Client: The target is a 50S ribosomal protein, possibly just one domain of it: MGADLQEELLEIKALDESEKIADKVCKKLMSMQKVPEFPTGSVPIADAAKIYGRDQDWVRAGIVQGWLPIGIATRAGEKITKLSQMNSVYGRINYYISPKKLWEDTGILWQKSN
The starting nanobody, numbered sequentially along its chain, is: QVQLVESGGGLVQPGGSLRLSCAASGFTFSSYIMNWYRQVPGQGLEWVTSILENGYTIYADSVKGRFTVSRDNPKSTVSLQMNSLKPEDTGVYYCMAANIASPGYHHWGQGTQVTVSS

Structure prediction before any mutation:
């Protein structure tokens, strides 16, 4: 294989990789343009349950176990990560659901009501 | 390659109706939540409505009772019927697709202009 052919193949590969990088940058920039303003506060468990078409316990368990990464569950300032920790006899569990993370997952912008 | 193409926008008088359509290709449409957003130049994006994979619908309070979203999975389309249009409904309407298996990977259309003016 001649040196001229090898150089030509390297140039073709470099142009292809450059086009892939440009495409990625373009898509990233367009994605950054379309971000709504998010309300403050937590999405109520009931509202999240309606959005996913599931019951409220499904949402609570998903947050605690981490397979529904839209929020955090805490008791007395400590994160809860296991179903065995969900017994309310040991104190109130606080759930925080991020409007931004819900939107990233579903595309739905939770509407805060008064 | 993923594409979303909105159509059906135009100029309409207050109280009139329009039907928007969004044609999708390049992904498994039935697995996606389909969303409608709108934007007036110089203002932020406003969520209008969403239709879940199973057909369940959710509306912003400002459009509830006037707008109806629907999807046709065999045709890979989502539609927005807009009735009793008001000047404040003016804007560019975008459809957007989201899949809970791929958080943050939203697909957006180019938008279609809706103008409600006397």
């Amino acid at each position: 294989m001649g040196a001229d052919l090898q150089e030509e193949l390297l140039e073709i590969k470099a142009l292809d990789e450059s086009e892939k990088i440009a495409d990625k940058v373009c898509k990233k920039l367009m994605s950054m343009q379309k971000v709504p303003e998010f309300p403050t506060g937590s999405v109520p468990i009931a509202d999240a349950a309606k959005i996913y078409g599931r019951d409220q316990d499904w949402v609570r368990a998903g947050i605690v176990q981490g397979w529904l990464p839209i929020g955090i569950a805490t008791r007395a300032g400590e994160k809860i990560t296991k179903l065995s920790q969900m017994n309310s006899v040991y104190g109130r569990i606080n759930y925080y659901i991020s409007p931004k993370k819900l939107w990233e997952d579903t595309g739905i912008l939770w509407q805060k009501s008064n | 390659q993923v594409q979303l193409v909105e159509s059906g926008g135009g100029l309409v008088q207050p109280g009139g109706s329009l039907r928007l359509s969004c044609a999708a290709s390049g992904f498994t449409f039935s697995s996606y939540i389909m969303n409608w957003y709108r934007q007036v130049p110089g203002q932020g994006l406003e969520w209008v409505t969403s239709i879940l994979e199973n057909g369940y619908t959710i509306y912003a309070d400002s459009v509830k009772g006037r707008f109806t979203v629907s999807r046709d999975n065999p045709k890979s389309t989502v539609s927005l019927q807009m009735n009793s249009l008001k000047p404040e409904d003016t804007g560019v309407y975008y459809c957007m697709a989201a899949n809970i298996a791929s958080p943050g990977y939203h697909h957006w259309g180019q938008g279609t202009q809706v103008t409600v003016s006397s």

Consultant: Every structure and every effect on binding here is computed by a model rather than measured.

Client: The first step combines I33V, N35G, I58F and N99L in the binder. What happens?

Consultant: Predicted affinity decreases sharply. Originally, I33 in CDR1 rests on target T106, N35 on target G107, and I58 in CDR2 on target I51, while N99 in CDR3 grazes target D105. The variant has no reliable pose, and no single replacement can be blamed. The starting design remains the running best.

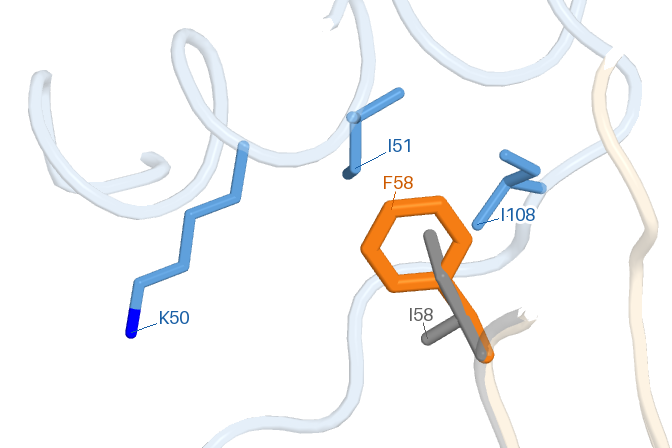
I58F near target K50, I51 and I108, overlaid on the earlier pose, with the old side chain gray, the new one orange and target residues blue. These views use one predicted model apiece and draw its polar contacts as dashes; the discussion ignores those that don't recur across predictions.

Client: What about N35D, L52G, I58G and G104P?

Consultant: Together they are predicted to be very damaging, and are dropped. Binder G104 in CDR3 forms a backbone hydrogen bond with target E104, which proline's rigid ring could disturb. The glycines also strip away CDR2 side chains near target I51. With no dependable pose, both explanations are guesses.

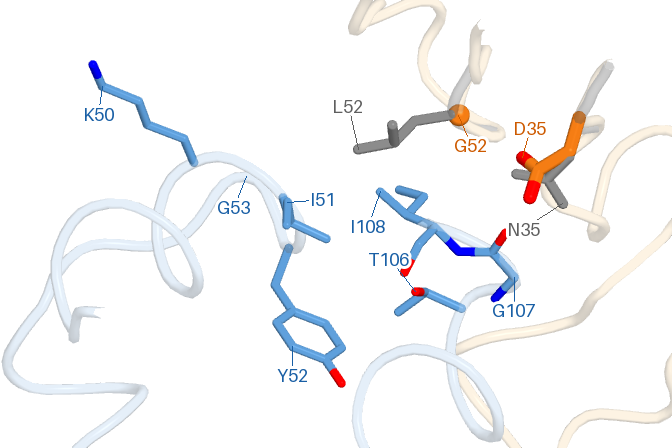
N35D and L52G, overlaid on the earlier pose, near target I51, Y52, T106 and G107.

Client: And I33Y, I58S, P103I and G104F?

Consultant: Predicted binding is greatly reduced, so none is kept. Binder P103 lies against target D105, and with G104 it probably shapes the CDR3 turn. Replacing both, while adding a ring beside target T106, could upset the fit, though the model cannot place this variant with confidence.

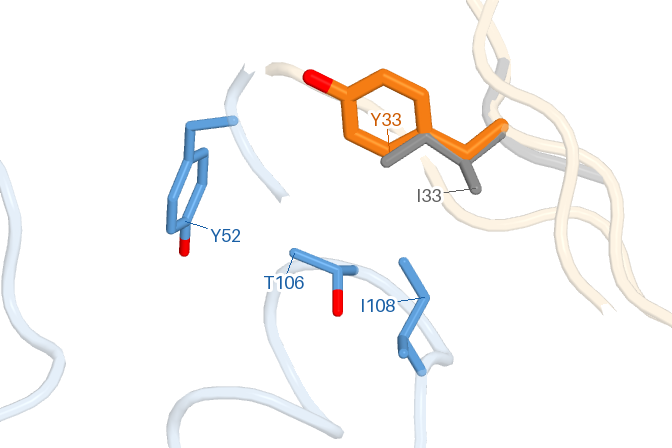
I33Y, overlaid on the earlier pose, near target Y52, T106 and I108.

Client: How do L52F, Y56F, M96I and G104Q fare?

Consultant: This set is discarded after a large fall in predicted affinity. Binder L52 and Y56 only brush the target, but M96 sits on target G107 and G104 pairs with the target backbone. Those closer contacts may matter more, although the uncertain pose leaves that open.

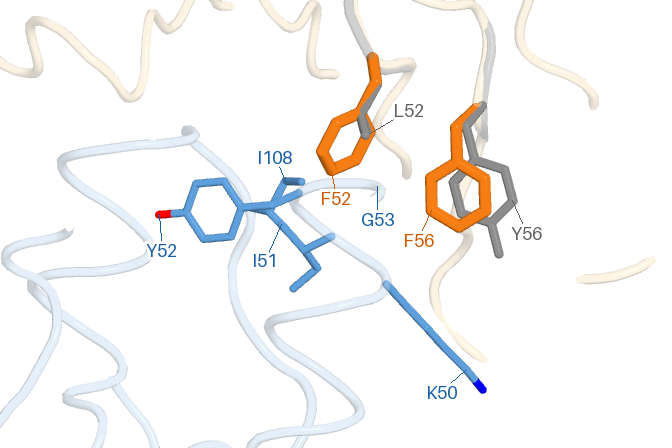
L52F and Y56F, overlaid on the earlier pose, near target K50, I51, Y52 and G53.

Client: What does H106Y do alone?

Consultant: It is predicted to be severely damaging. Binder H106 in CDR3 nestles against target W103 and E104 and hydrogen-bonds to their backbone. Tyrosine yields no trustworthy pose; presumably its longer ring cannot put a polar group where histidine does. Histidine stays.

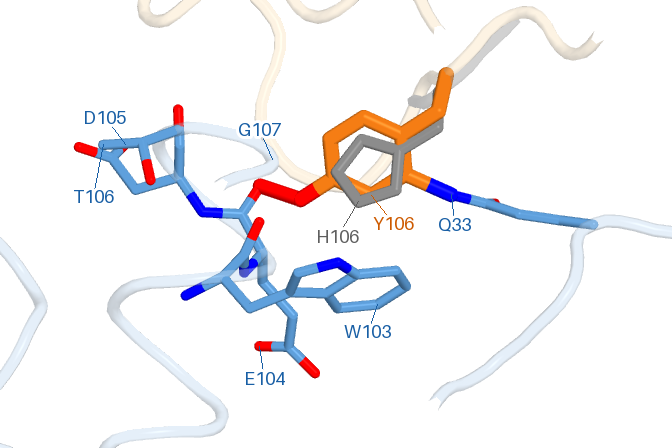
H106Y near target W103, E104 and D105.

Client: Suppose the replacements are N35G, L52P, G104R and H106I?

Consultant: Predicted binding is heavily reduced, and the running best stands. Isoleucine cannot make the side-chain hydrogen bonds of binder H106, and arginine adds bulk where G104 meets target E104. Either could contribute, as could the other replacements, but no clear pose emerges.

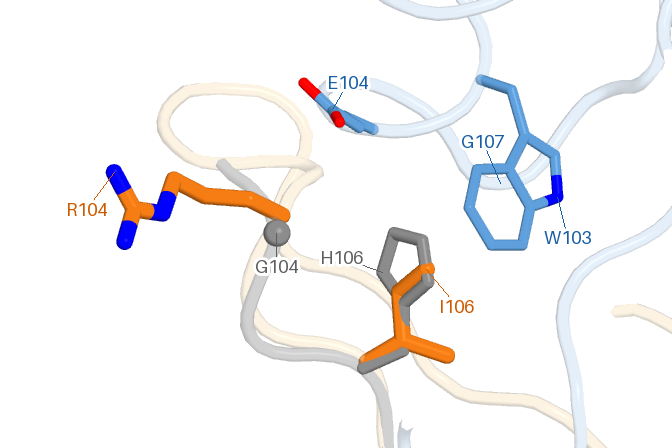
H106I and G104R, overlaid on the earlier pose, near target W103, E104 and G107.

Client: What comes of S102L?

Consultant: Predicted affinity increases, and this becomes the running best. Neither serine nor leucine at this CDR3 position touches the target consistently, so contacts don't explain the gain. An effect on loop shape is conceivable.

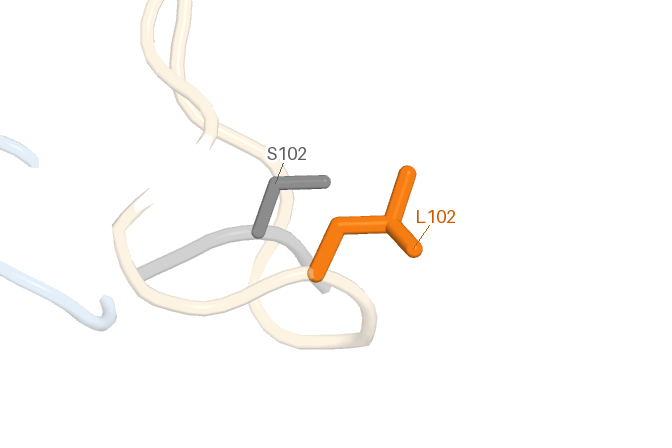
S102L, with no target residue close enough to draw.

Client: And Y105L, in the same loop?

Consultant: It is predicted to be tolerated, with essentially no change. Binder position 105 makes no lasting target contact with either side chain, which may explain its indifference. The running best keeps tyrosine.

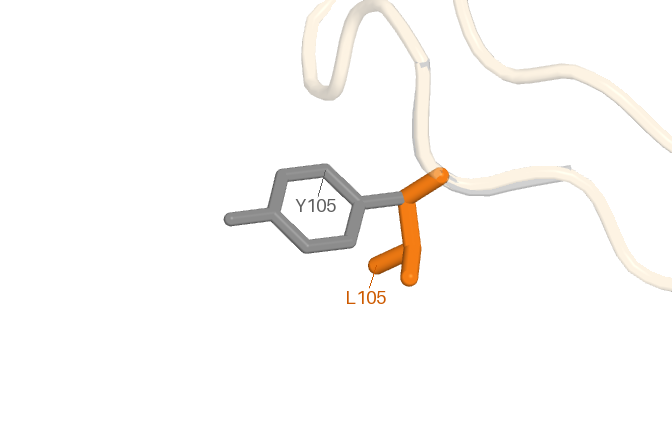
Y105L, with no target residue close enough to draw.

Client: How about N35P, A98L, N99D and G104F?

Consultant: Predicted affinity decreases steeply, and all are set aside. Binder A98 fits against target T106, where leucine may be too large, and aspartate at binder position 99 would bring a like charge near target D105. The pose is unresolved, so the cause is too.

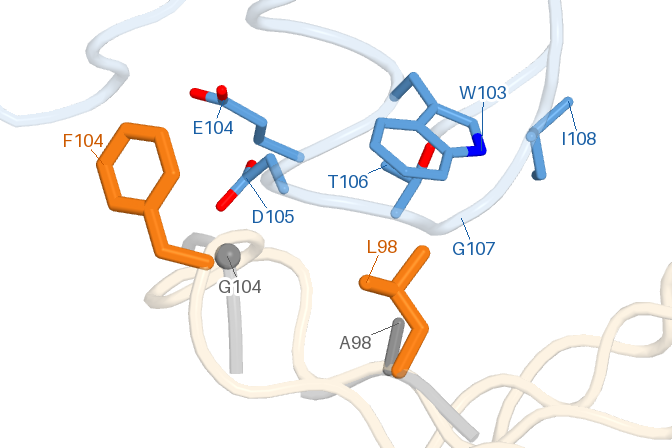
G104F and A98L, overlaid on the earlier pose, near target W103, E104, D105 and T106.

Client: What is the effect of S50N?

Consultant: Predicted binding is much reduced. Binder S50 in CDR2 sits against target I108, and asparagine leaves no credible pose. A larger polar group probably fits poorly beside that hydrophobic side chain, so serine is retained.

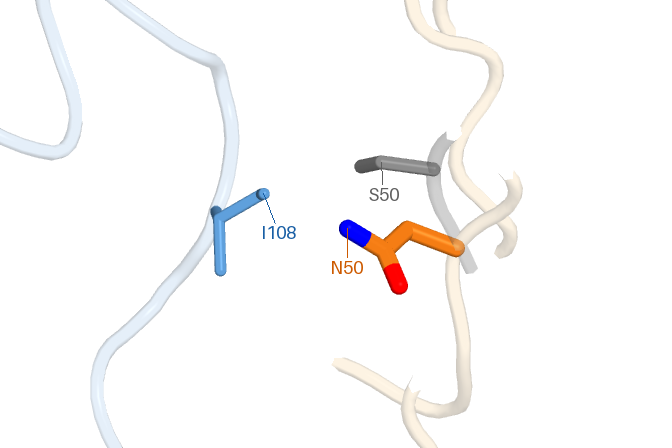
S50N near target I108.

Client: Where does I100N lead?

Consultant: This replacement is predicted to be advantageous and joins S102L in the running best. Binder I100 presses on target D105, whereas asparagine only skims it. Elsewhere, binder Y56 gains a hydrogen bond to the backbone of target K50 and contact with target Y52, and binder P103 meets target E104. Removing a hydrophobic group from beside an acid may let the loops settle better.

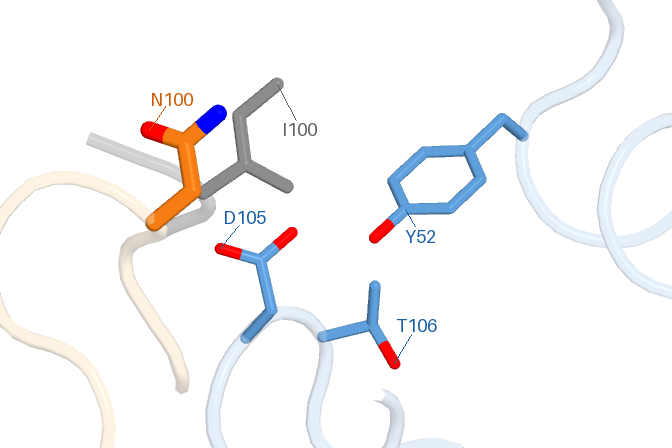
I100N near target Y52, D105 and T106.

Client: What about A98H?

Consultant: The predicted damage is large, so alanine stays. Its methyl group rests on target T106, while the histidine variant has no convincing pose. That suggests too little room for a ring at this CDR3 position.

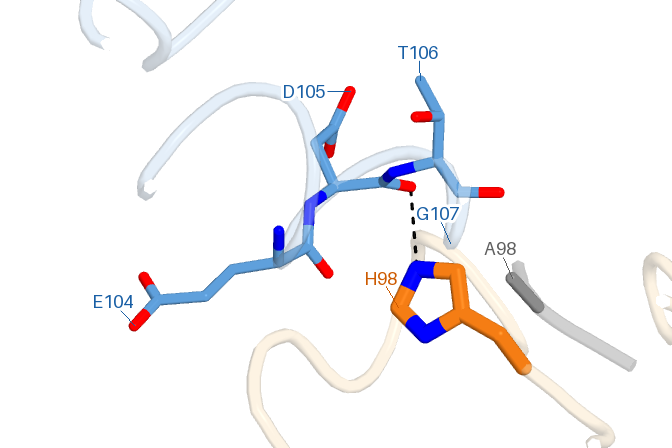
A98H near target E104, D105, T106 and G107.

Client: And I33S?

Consultant: Predicted affinity decreases, and isoleucine is kept. Serine trades packing on target T106 for a hydrogen bond to its backbone. Meanwhile, binder N35 loses its own hydrogen bond to that backbone, binder A98 leaves T106, and binder M96 leaves target W103. The isoleucine's bulk seems to support its neighbours in a way the new bond cannot.

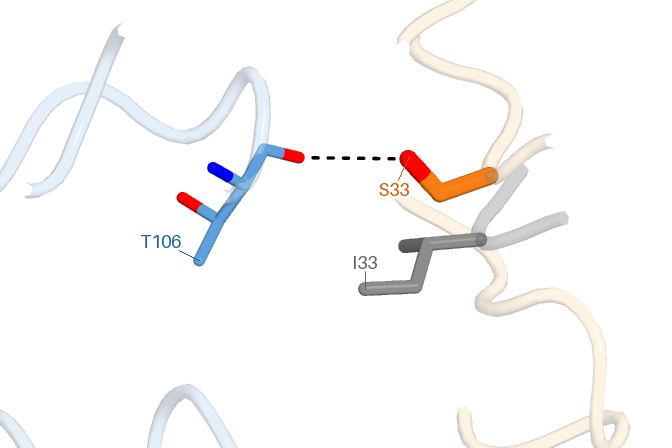
I33S near target T106.

Client: How does M96Y turn out?

Consultant: Predicted binding is strongly reduced, and methionine remains. Tyrosine touches target W103 and G107 just as methionine does, and binder W108 even gains a hydrogen bond to the backbone of target K34. However, binder L45, Y56 and A98 lose contact with target V35, K50 and T106, respectively. The rigid ring may shift the whole binder where flexible methionine adapts.

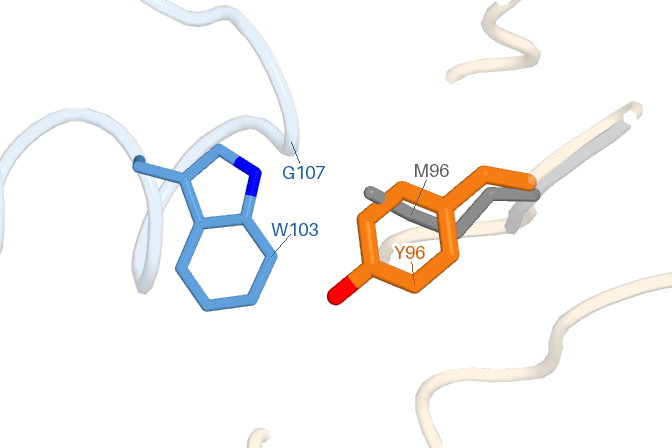
M96Y near target W103 and G107.

Client: What follows from I58W?

Consultant: There is a large decrease in predicted affinity, so it is not adopted. Tryptophan keeps isoleucine's contact with target I51 and reaches target K50. But binder Y56 loses its packing and hydrogen bond there, and binder N35 loses its bond to the target T106 backbone. The big ring plausibly disturbs the surrounding fit.

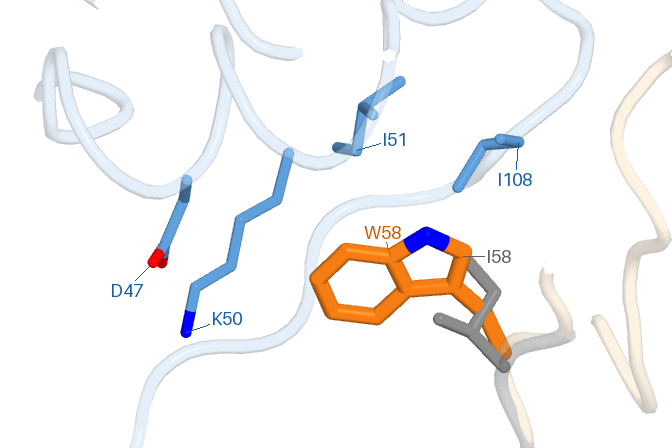
I58W near target D47, K50, I51 and I108, with the old binder overlaid on the new pose.

Client: Take I33V, Y56F, I58V and H106Y together.

Consultant: The combination is predicted to be highly damaging and is dropped, with no reliable pose. The valines shorten side chains touching target T106 and I51, and phenylalanine lacks the hydroxyl available for bonding to target K50. H106Y was already very costly alone in an earlier design, so this says little about the others.

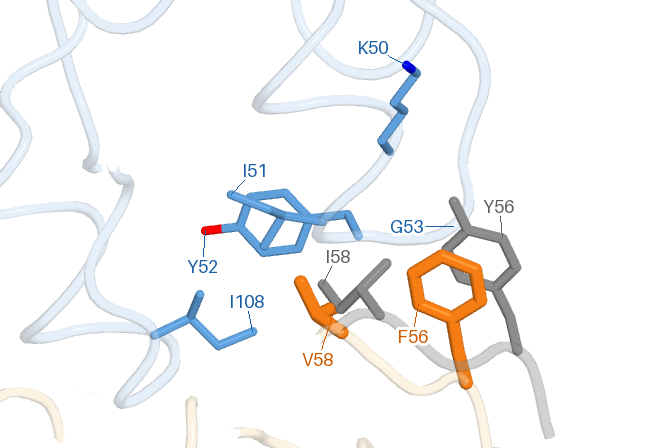
Y56F and I58V near target K50, I51, Y52 and I108.

Client: What about L52G, Y56F, A98L and G104F?

Consultant: Predicted binding is markedly reduced, leaving the running best as it is. Binder L52 now leans on target Y52, and glycine removes that side chain, while A98L and G104F add bulk near target T106 and E104. Without a dependable pose, their effects cannot be separated.

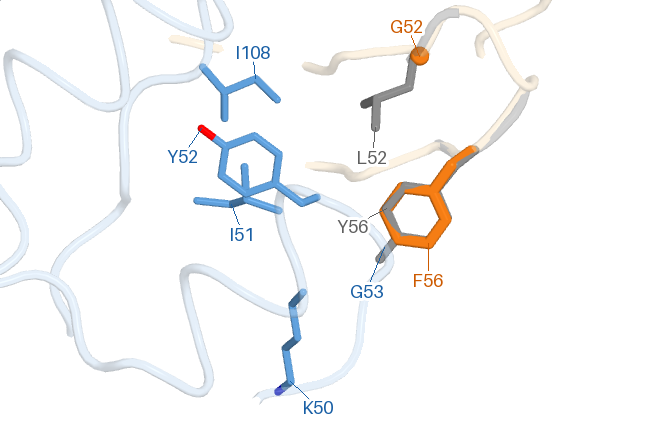
Y56F and L52G, overlaid on the earlier pose, near target K50, I51, Y52 and G53.

Client: What does N100K do?

Consultant: Predicted binding is about unchanged, so asparagine stays. Lysine lies against target Y52 and D105, where asparagine merely grazes D105. A positive charge near an acid looks attractive, but no salt bridge appears, and the position seems to accept either polar residue.

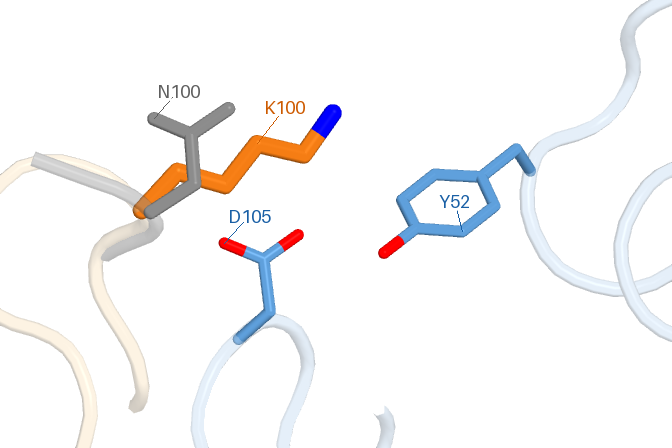
N100K near target Y52 and D105.

Client: And I58L, N99L, N100T and A101G?

Consultant: Predicted binding is improved, and the set enters the running best. Binder L58 touches target K50 and I108 as well as I51. L99 grazes target D105 as asparagine did, and T100 moves onto target Y52. Binder A101 had no lasting contact, but G101 makes a backbone hydrogen bond to target D105, perhaps through added flexibility. Binder I33 also reaches target I108, although binder Y56 loses its bond to target K50 and its contacts with target Y52 and G53. No one replacement can take the credit.

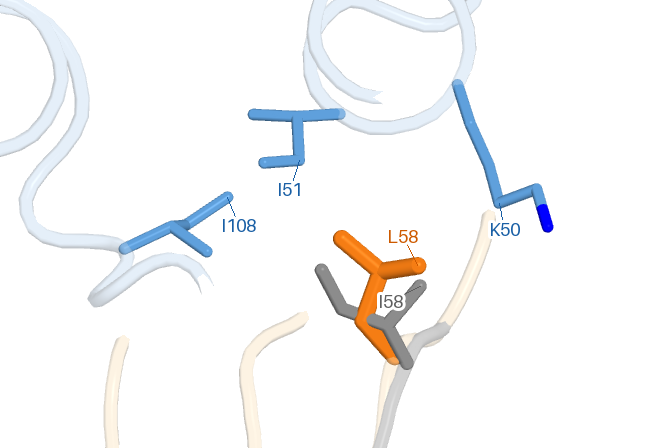
I58L near target K50, I51 and I108, with the old binder overlaid on the new pose.

Client: Which design is best overall?

Consultant: That one, with I58L, N99L, I100T, A101G and S102L relative to the start. Its predicted binding is greatly improved, and its modelled interface is confident.

Its sequence is: QVQLVESGGGLVQPGGSLRLSCAASGFTFSSYIMNWYRQVPGQGLEWVTSILENGYTLYADSVKGRFTVSRDNPKSTVSLQMNSLKPEDTGVYYCMAALTGLPGYHHWGQGTQVTVSS

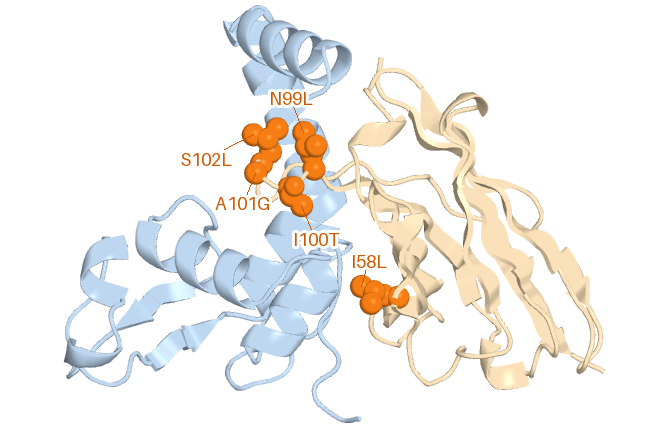
The whole final complex, with the target pale blue, the binder pale orange and side chains that differ from the start as orange spheres.

Client: So what does this target want from a binder?

Consultant: The predictions favor a close fit along target W103 to I108, with hydrogen bonds to its backbone. Binder N35, Y37, G104 and H106 supply those, and G101 adds a bond to target D105. Around them, the model prefers histidine at binder position 106, hydrophobic bulk at 33, flexible methionine at 96, and small residues at 50 and 98.

On the flanks, binder L45, Y94 and W108 cover target K34, and binder W47 covers target I108, L109 and Q111, though these framework positions are untested. Binder position 58 appears to suit a medium aliphatic side chain against target I51. At 100, polar residues fare better than isoleucine, and leucine is favored at 102 for reasons the contacts don't show.

The predictions argue against larger rings at binder positions 58, 96, 98 and 106, asparagine at 50 and serine at 33. Every variant replacing G104 does badly, though always alongside other replacements. Above all, they disfavor gaining a local contact at the expense of the surrounding fit.